# Tuning an antibody against a bacterial phosphatase domain

The target is a bacterial protein annotated as containing a tyrosine-specific protein phosphatase domain.

Target sequence: MIRIPDTRLHVGGKVDAELRHDDAWAVVNTAKTVHCEIMGWGNRPPSDHPKYVELEDGQLLSFNWVDGAAYLFDFQDRGVERFTRALDFIDRWYPTKDILINCDQGQSRSPTVALLYLAKRLGTLPDTSFAHARESFQVIYPPYAPKGIADFVSTSWNEIR

Starting antibody Fv, numbered sequentially along each chain: VH: QVQLVQSGAEVKKPGASVKVSCKASGYDFIELYLNWVRQATGQGLEWMGGMIPQAGWTGYAQKFQGRVTMTTNTAISTAYMELSSLRSEDTAVYYCVRLTLGIRRRGDSLFLDPWGQGTLVTVSS VL: QSVLTQPPSASGTPGQRVTISCSGSSSNIGRSGVSWYQQLPGTAPKLLIYSNNNRPSGVPDRFSGSKSGTSASLAIGGLQSEDEADYYCAAVDFSGTPTWVFGGGTRLTVL

Backbone model:
């Protein structure tokens, strides 16, 4: 788990998601494996379940994202809405709680959401383009290695607010 | 407030190594982003590398790759920079410095603050 | 070169306004926030300005910064004898692996 300097924002992996049980923390899970664990689902999660893609419960927001091609982040054409929901959730808890954003490895999905929050809400990274924000973010988060999530966020940059 | 206190001046011969320490206080050490910058006498500032203790990450300037090693001892809130195969051109003041991210400002908010007091390393035959 | 260019010296008399320039490129100042550092003789650099034009707490308001394109400027109004120091600009260069780059420094003399 890495704390972004001088913020309440933390980026982590699967193991860090246990902080969802600590009232001092608000957690955004961005990994399908952890989402299935939270829901108590095995290797065949029920795709027709109303919380199959996302769950919000108090200080927990959870997405079933897979670190793959860009289209996977736009399920039902709601990608921009879901990323915006993540930023709004972080805004809601940021004044009073420490924030964890996790995926499996802390290299792609979760740091991309942190990058978005820094650029779009805190204003500490450039908001001109994903490419500009990524350059500065790489200085403070060298493990950053996004896959298709970067392509989705780059093409949707101005729509995610 | 974060404070960075460095080890004292050192005199070394060419071919030796030096290990400069930087003790941090006023912040959780594991969460600090630390950089090392040197300044030869009468010269400008030169970035040597950076470290993120909580990630176990270090990155070195290409000029120093293979000669510099940056390590930590978290139990005593101390970072180290070791420079090997010293030569007279390595005579400089060596600074540890915190990388800081400014909050609530548009654009790139990265800056270096605070600085350690500096450690003079003199390399002479 | 990724090195930022500053005039090697500047001077003024008490009460004057002095400006120190910093010239870079599209790979550094053009893409990075600029910070400015004051170095008094025998001391470590001290932050004066970050993110082009922001003063940290404790820096007098007679210090100001600006950026236009690939160039930046530090202005010191109401010059005082204690302002006699070296001044450095800094940015991150993004032409390859991100690195901090600095100006060569400006020696300010107060006459």
């Amino acid at each position: 788990m890495i704390r972004i300097p001088d913020t309440r924002l933390h980026v982590g992996g699967k193991v860090d998601a246990e902080l969802r049980h600590d009232d001092a923390w608000a957690v955004v899970n961005t990994a399908k494996t952890v989402h299935c664990e939270i829901m108590g689902w095995g290797n065949r999660p029920p795709s027709d379940h109303p919380k199959y893609v996302e769950l919000e419960d108090g200080q927990l927001l959870s997405f079933n994202w897979v670190d793959g091609a860009a289209y996977l982040f736009d399920f039902q054409d709601r990608g921009v809405e879901r990323f915006t929901r993540a930023l709004d959730f972080i805004d809601r808890w940021y004044p009073t709680k420490d924030i964890l954003i996790n995926c499996d490895q802390g290299q792609s999905r979760s740091p991309t959401v942190a990058l978005l929050y820094l650029a779009k809400r805190l204003g500490t990274l450039p908001d001109t383009s994903f490419a500009h924000a990524r350059e500065s973010f790489q200085v403070i988060y060298p493990p950053y290695a996004p896959k298709g999530i970067a392509d989705f966020v780059s093409t949707s940059w101005n729509e995610i607010r | 407030q974060v404070q960075l206190v460095q080890s004292g001046a050192e005199v070394k011969k060419p071919g030796a190594s030096v290990k400069v320490s930087c003790k941090a206080s006023g912040y959780d050490f594991i969460e600090l982003y630390l950089n090392w910058v040197r300044q030869a006498t009468g010269q400008g500032l030169e970035w040597m590398g950076g470290m993120i203790p909580q990630a176990g990450w270090t990155g070195y300037a290409q000029k120093f790759q293979g000669r510099v090693t940056m390590t930590t001892n978290t139990a005593i809130s101390t970072a180290y920079m070791e420079l090997s195969s010293l030569r007279s051109e390595d005579t400089a003041v060596y600074y540890c410095v915190r990388l800081t991210l400014g909050i609530r400002r548009r654009g790139d908010s990265l800056f270096l603050d605070p600085w350690g007091q500096g450690t003079l390393v003199t390399v002479s035959s | 070169q990724s090195v930022l260019t500053q005039p090697p010296s500047a001077s003024g008399t008490p009460g004057q306004r002095v400006t120190i320039s910093c010239s870079g490129s599209s790979s550094n100042i053009g893409r990075s926030g600029v910070s400015w550092y004051q170095q008094l003789p025998g001391t470590a650099p001290k932050l004066l300005i970050y993110s082009n034009n922001n003063r940290p707490s404790g820096v007098p308001d007679r210090f100001s910064g600006s950026k236009s394109g690939t160039s930046a400027s530090l202005a010191i109004g109401g010059l005082q004898s204690e302002d006699e120091a070296d001044y450095y600009c800094a940015a991150v260069d993004f032409s390859g692996t991100p690195t901090w780059v600095f100006g060569g420094g400006t020696r300010l003399t107060v006459l």

All structures and binding effects here are computed, and none has been tested experimentally.

## 1. Heavy L101H and heavy S109Q

Problem: Is the mutant with heavy L101H and S109Q, both in CDR-H3, a stronger binder?

Solution: No, it is predicted to be much weaker, so the starting design remains the running best. Both original residues rest against target T124. H101 keeps that contact, hydrogen-bonds to the T124 backbone and reaches target I140, but Q109 has no lasting partner. Heavy R104 also loses its backbone hydrogen bond to target L122. A disturbed loop may outweigh the new contacts, though either mutation could be responsible.

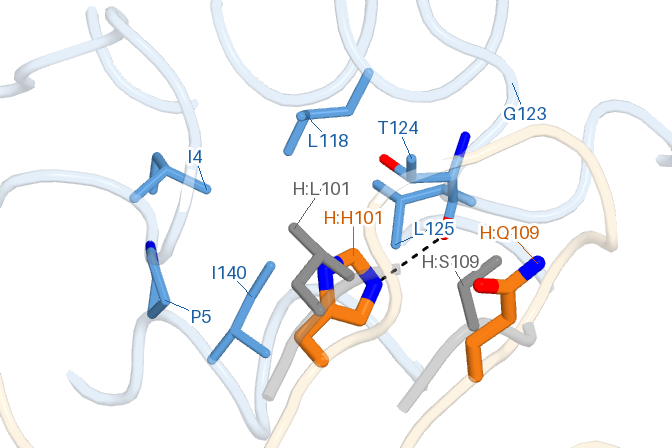
Heavy L101H and S109Q near target T124 and I140, with old side chains gray, new ones orange and target residues blue. Dashes in these pictures mark polar contacts in a single prediction; some don't hold up in repeat predictions, and the text doesn't count them.

## 2. Heavy Y33L and heavy D108I

Problem: How do heavy Y33L in CDR-H1 and heavy D108I in CDR-H3 change binding?

Solution: They are predicted to erode it severely and are dropped. Y33 lies against target P5 and I140 and hydrogen-bonds to the I140 backbone, while D108 only grazes the target. Leucine lacks tyrosine's ring and hydroxyl, a plausible cost, but the mutant cannot be placed reliably, so its contacts are unknown.

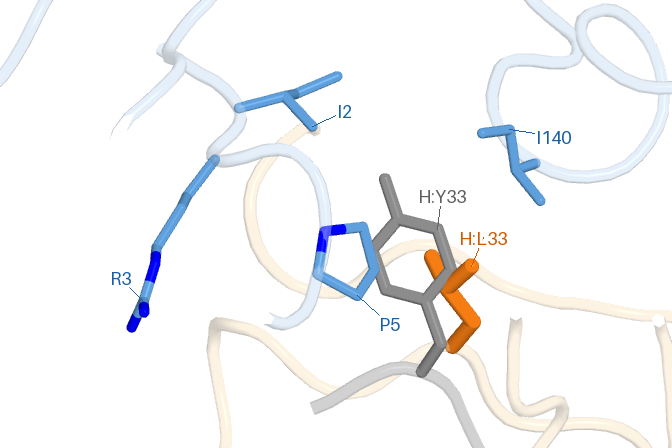
Heavy Y33L beside target P5 and I140.

## 3. Heavy R105G

Problem: What outcome is expected for heavy R105G, in CDR-H3?

Solution: Binding is likely improved, and this mutant becomes the running best. Arginine and glycine alike only skim target L122, G123 and T124. What changes is the loop's backbone hydrogen bonding: heavy R104 releases target L122, and heavy G107 pairs with target G123. Glycine's flexibility may let the loop settle more comfortably.

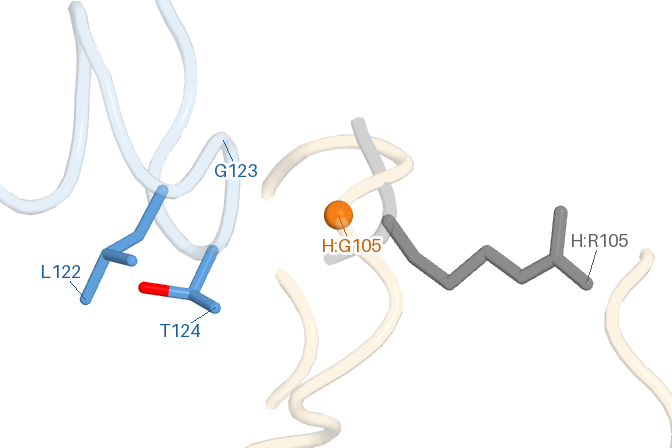
Heavy R105G beside target L122, G123 and T124.

## 4. Heavy G102T and light F94K

Problem: Do heavy G102T in CDR-H3 and light F94K in CDR-L3 make a stronger binder?

Solution: No, predicted binding is far weaker, and neither is kept. Position 102 hardly meets target T124 with either residue. Light F94 covers target E135, S136 and V139, whereas lysine stays against E135, hydrogen-bonds to S136 and leaves V139. Losing that hydrophobic contact may be costly, although threonine could also restrict the heavy loop.

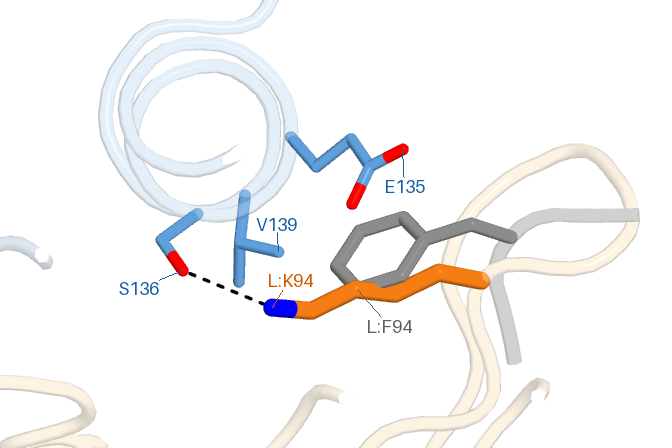
Light F94K beside target E135, S136 and V139.

## 5. Heavy L110I and light P98F

Problem: What do heavy L110I in CDR-H3 and light P98F in CDR-L3 do to binding?

Solution: They boost predicted binding, and both join the running best. Heavy I110 retains leucine's contacts with target S136 and V139 and adds I140. Light F98 keeps proline's contact with V139 and extends to target Q138. Elsewhere, heavy Q54 engages target M1 and heavy L101 meets target P5. Fuller nonpolar coverage of this target helix probably helps, but the credit cannot be divided.

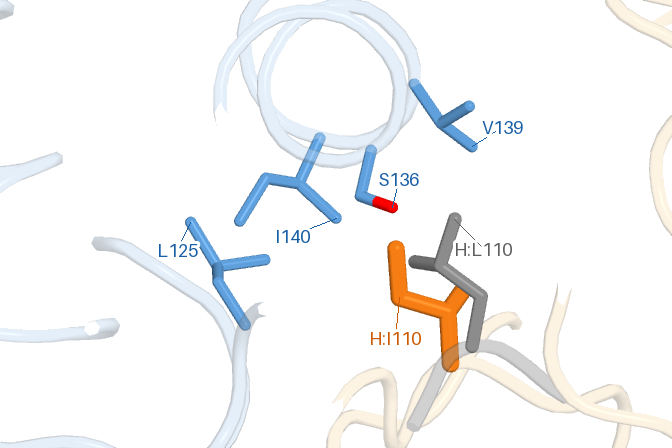
Heavy L110I beside target S136, V139 and I140.

## 6. Heavy Y33W and light R31F

Problem: How should heavy Y33W with light R31F, in CDR-L1, compare with the running best?

Solution: Binding is likely to be greatly impaired, so both are discarded. Heavy W33 adds contacts with target I2 and I4 but loses the hydrogen bond to the I140 backbone. Light F31 lies against target H132 and E135, and its backbone hydrogen-bonds to H132, but arginine's salt bridge to E135 is gone. The added aromatic surface apparently cannot replace these polar interactions.

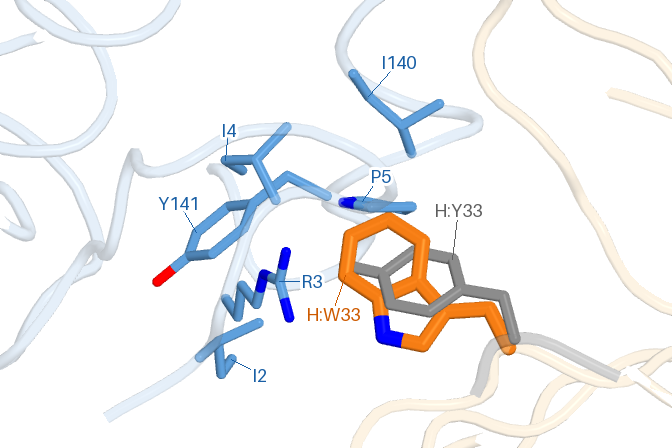
Heavy Y33W among target I2, I4, P5 and I140.

## 7. Heavy Y27S

Problem: Is the heavy Y27S mutant, altered in CDR-H1, a stronger binder?

Solution: No, it is predicted to bind about as well, and the running best keeps tyrosine. Y27 hydrogen-bonds to target R3, while the shorter serine makes no persistent contact. That bond seems dispensable, perhaps because heavy E31 also holds R3 through a salt bridge.

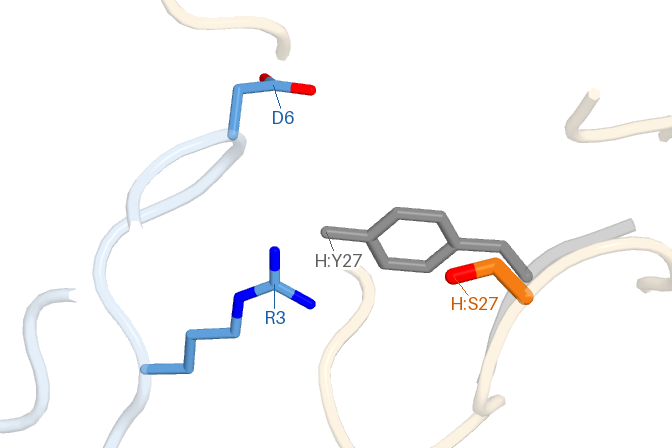
Heavy Y27S near target R3 and D6.

## 8. Heavy L101F and light F98G

Problem: How does heavy L101F combined with light F98G affect binding?

Solution: The pair sharply erodes predicted binding and is set aside. Heavy F101 keeps leucine's contacts with target P5 and T124 and adds I4, L118, L125 and I140, but its backbone no longer hydrogen-bonds to target D6. Light G98 gives up target Q138 and V139. Heavy S109 also loses a backbone hydrogen bond to T124. The bulky ring may displace its loop, the missing ring may uncover the helix, or both.

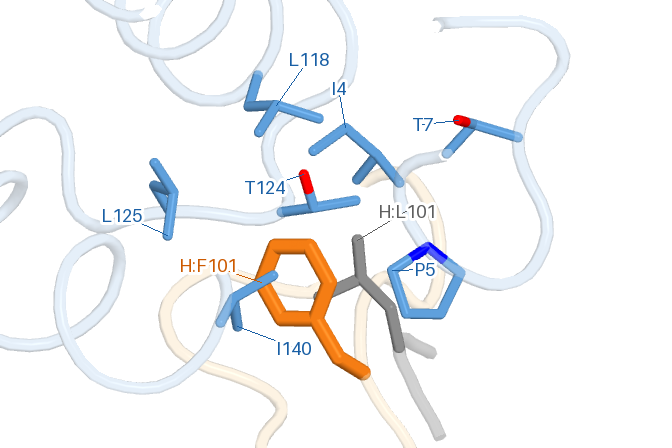
Heavy L101F among target I4, P5, L118, T124, L125 and I140.

## 9. Heavy T100E and light F94L

Problem: What is the forecast for heavy T100E, in CDR-H3, together with light F94L?

Solution: Binding is likely much poorer, and the running best stands. Heavy T100 sits at the fringe of target D6, where glutamate could bring two negative charges together. Light F94L removes the ring lying against target E135 and V139. Both explanations are tentative, because the mutant has no trustworthy modeled arrangement on the target.

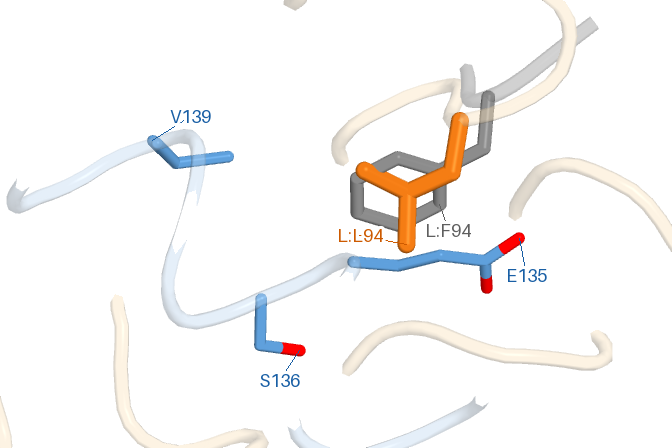
Light F94L beside target E135, S136 and V139, with the mutant overlaid on the earlier design's pose.

## 10. Heavy T100S and light V92T

Problem: Do heavy T100S and light V92T, in CDR-L3, strengthen binding?

Solution: Yes, predicted binding is stronger, and both are carried forward. Before and after, heavy position 100 only brushes target D6, and light position 92 only brushes target V139. Heavy D108 even loses a hydrogen bond to target S136. The contacts do not explain the gain from these conservative mutations.

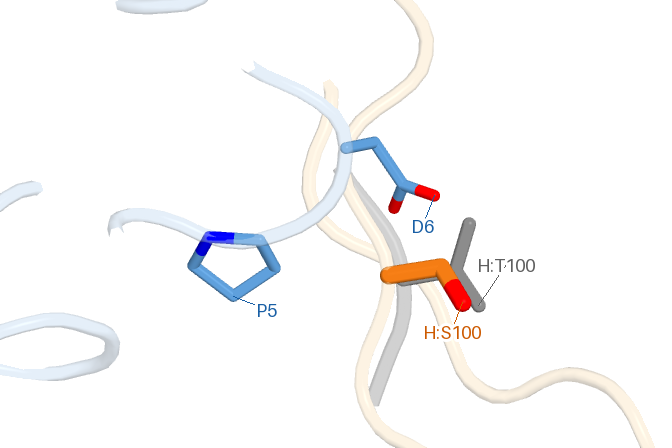
Heavy T100S near target P5 and D6.

## 11. Light F94V

Problem: How does light F94V alone change binding?

Solution: It erodes predicted binding, so phenylalanine stays. Valine still meets target E135 but no longer V139, and light F98 loses touch with target Q138. New backbone hydrogen bonds, from heavy D108 to target T124 and light R31 to target H132, evidently do not compensate. This single mutation suggests that the ring's reach matters, consistent with the lysine and leucine mutants.

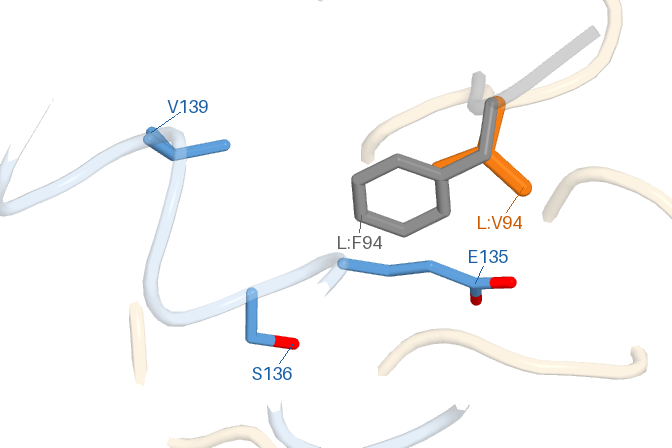
Light F94V beside target E135, S136 and V139.

## 12. Heavy W57E

Problem: What binding outcome is expected from heavy W57E, in CDR-H2?

Solution: It is likely impaired by a wide margin, and tryptophan is retained. Both residues contact target P142, while the mutant also loses the contact between light F98 and target Q138. A broad aromatic face suits proline's nonpolar ring, and a charged glutamate is probably a poor substitute even while touching it.

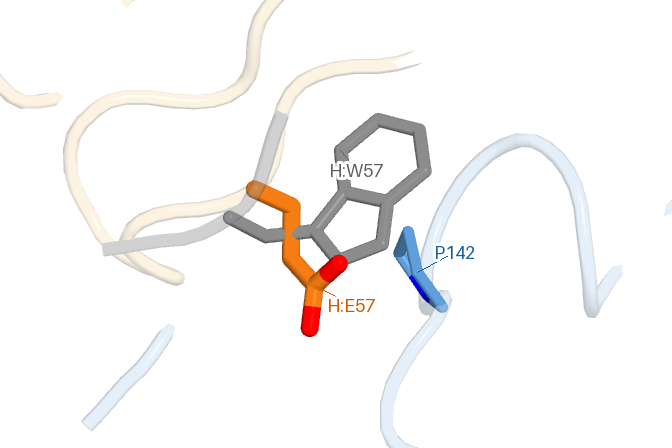
Heavy W57E beside target P142.

## 13. Heavy I110N and light R31Q

Problem: Is the mutant with heavy I110N and light R31Q a stronger binder?

Solution: No, it is modeled as weaker, and neither mutation is adopted. Heavy I110 nestles against target S136, V139 and I140, whereas polar asparagine only grazes the first two. Neutral light Q31 cannot form the salt bridge with target E135. Either loss could account for the decline.

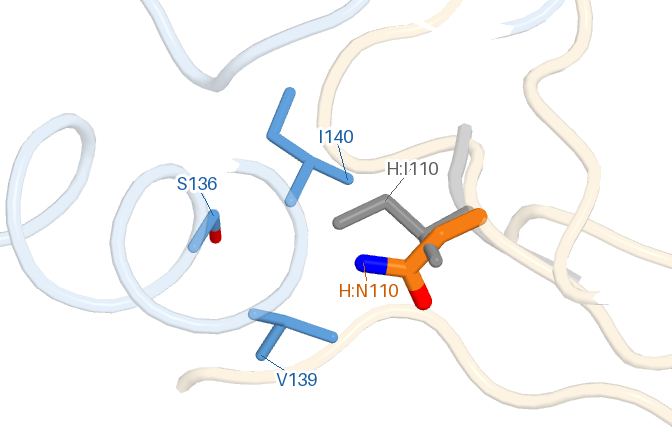
Heavy I110N beside target S136, V139 and I140.

## 14. Heavy L101F and heavy S109D

Problem: What effect do heavy L101F and S109D have on binding?

Solution: They erode predicted binding greatly and are not kept. Heavy F101 trades target D6 and T124 for P5 and I140, and heavy D109 loses serine's hold on T124, including the backbone hydrogen bond. The antibody repositions, costing heavy Y27 and E31 contacts with target R3. This loop may need compact residues here, though the two effects cannot be separated.

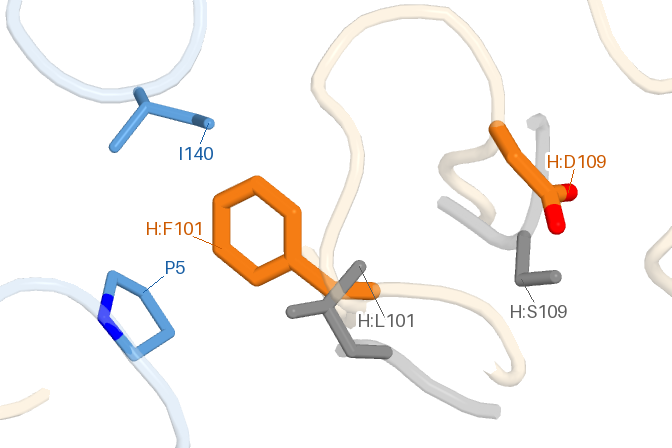
Heavy L101F and S109D with target P5 and I140, the previous binder overlaid on the new pose.

## The best design and what the target wants

The best design is mutant 10, carrying heavy T100S, R105G and L110I with light V92T and P98F. Its interface is confidently modeled, and its predicted binding is far better than the starting design's.

Final sequence: VH: QVQLVQSGAEVKKPGASVKVSCKASGYDFIELYLNWVRQATGQGLEWMGGMIPQAGWTGYAQKFQGRVTMTTNTAISTAYMELSSLRSEDTAVYYCVRLSLGIRGRGDSIFLDPWGQGTLVTVSS VL: QSVLTQPPSASGTPGQRVTISCSGSSSNIGRSGVSWYQQLPGTAPKLLIYSNNNRPSGVPDRFSGSKSGTSASLAIGGLQSEDEADYYCAATDFSGTFTWVFGGGTRLTVL

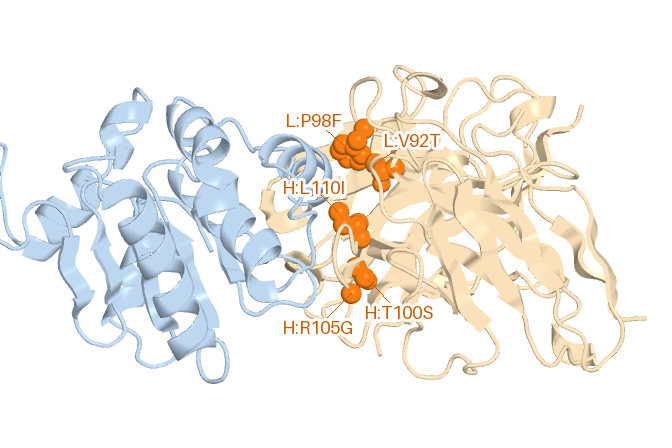
The whole final complex, with the target pale blue, the binder pale orange and side chains that differ from the start as orange spheres.

The predictions favor nonpolar coverage of target V139, I140 and P142. Single mutations support aromatic rings at light 94 and heavy 57. Paired mutations suggest isoleucine at heavy 110, phenylalanine at light 98, and tyrosine at heavy 33, which also hydrogen-bonds to the I140 backbone.

Around that patch, the best model pairs heavy E31 with target R3, heavy R98 with target D6, and light R31 with target E135. Heavy Y27 appears less important.

In CDR-H3, the predictions favor glycine at 105, leucine at 101 and serine at 109, with the loop's backbone bonding to target G123 and T124. They caution against smaller or charged replacements for the key aromatics, and against bulkier residues at heavy 33, 101 or 109, although those were tried only in pairs. Extra contacts alone do not ensure better predicted binding.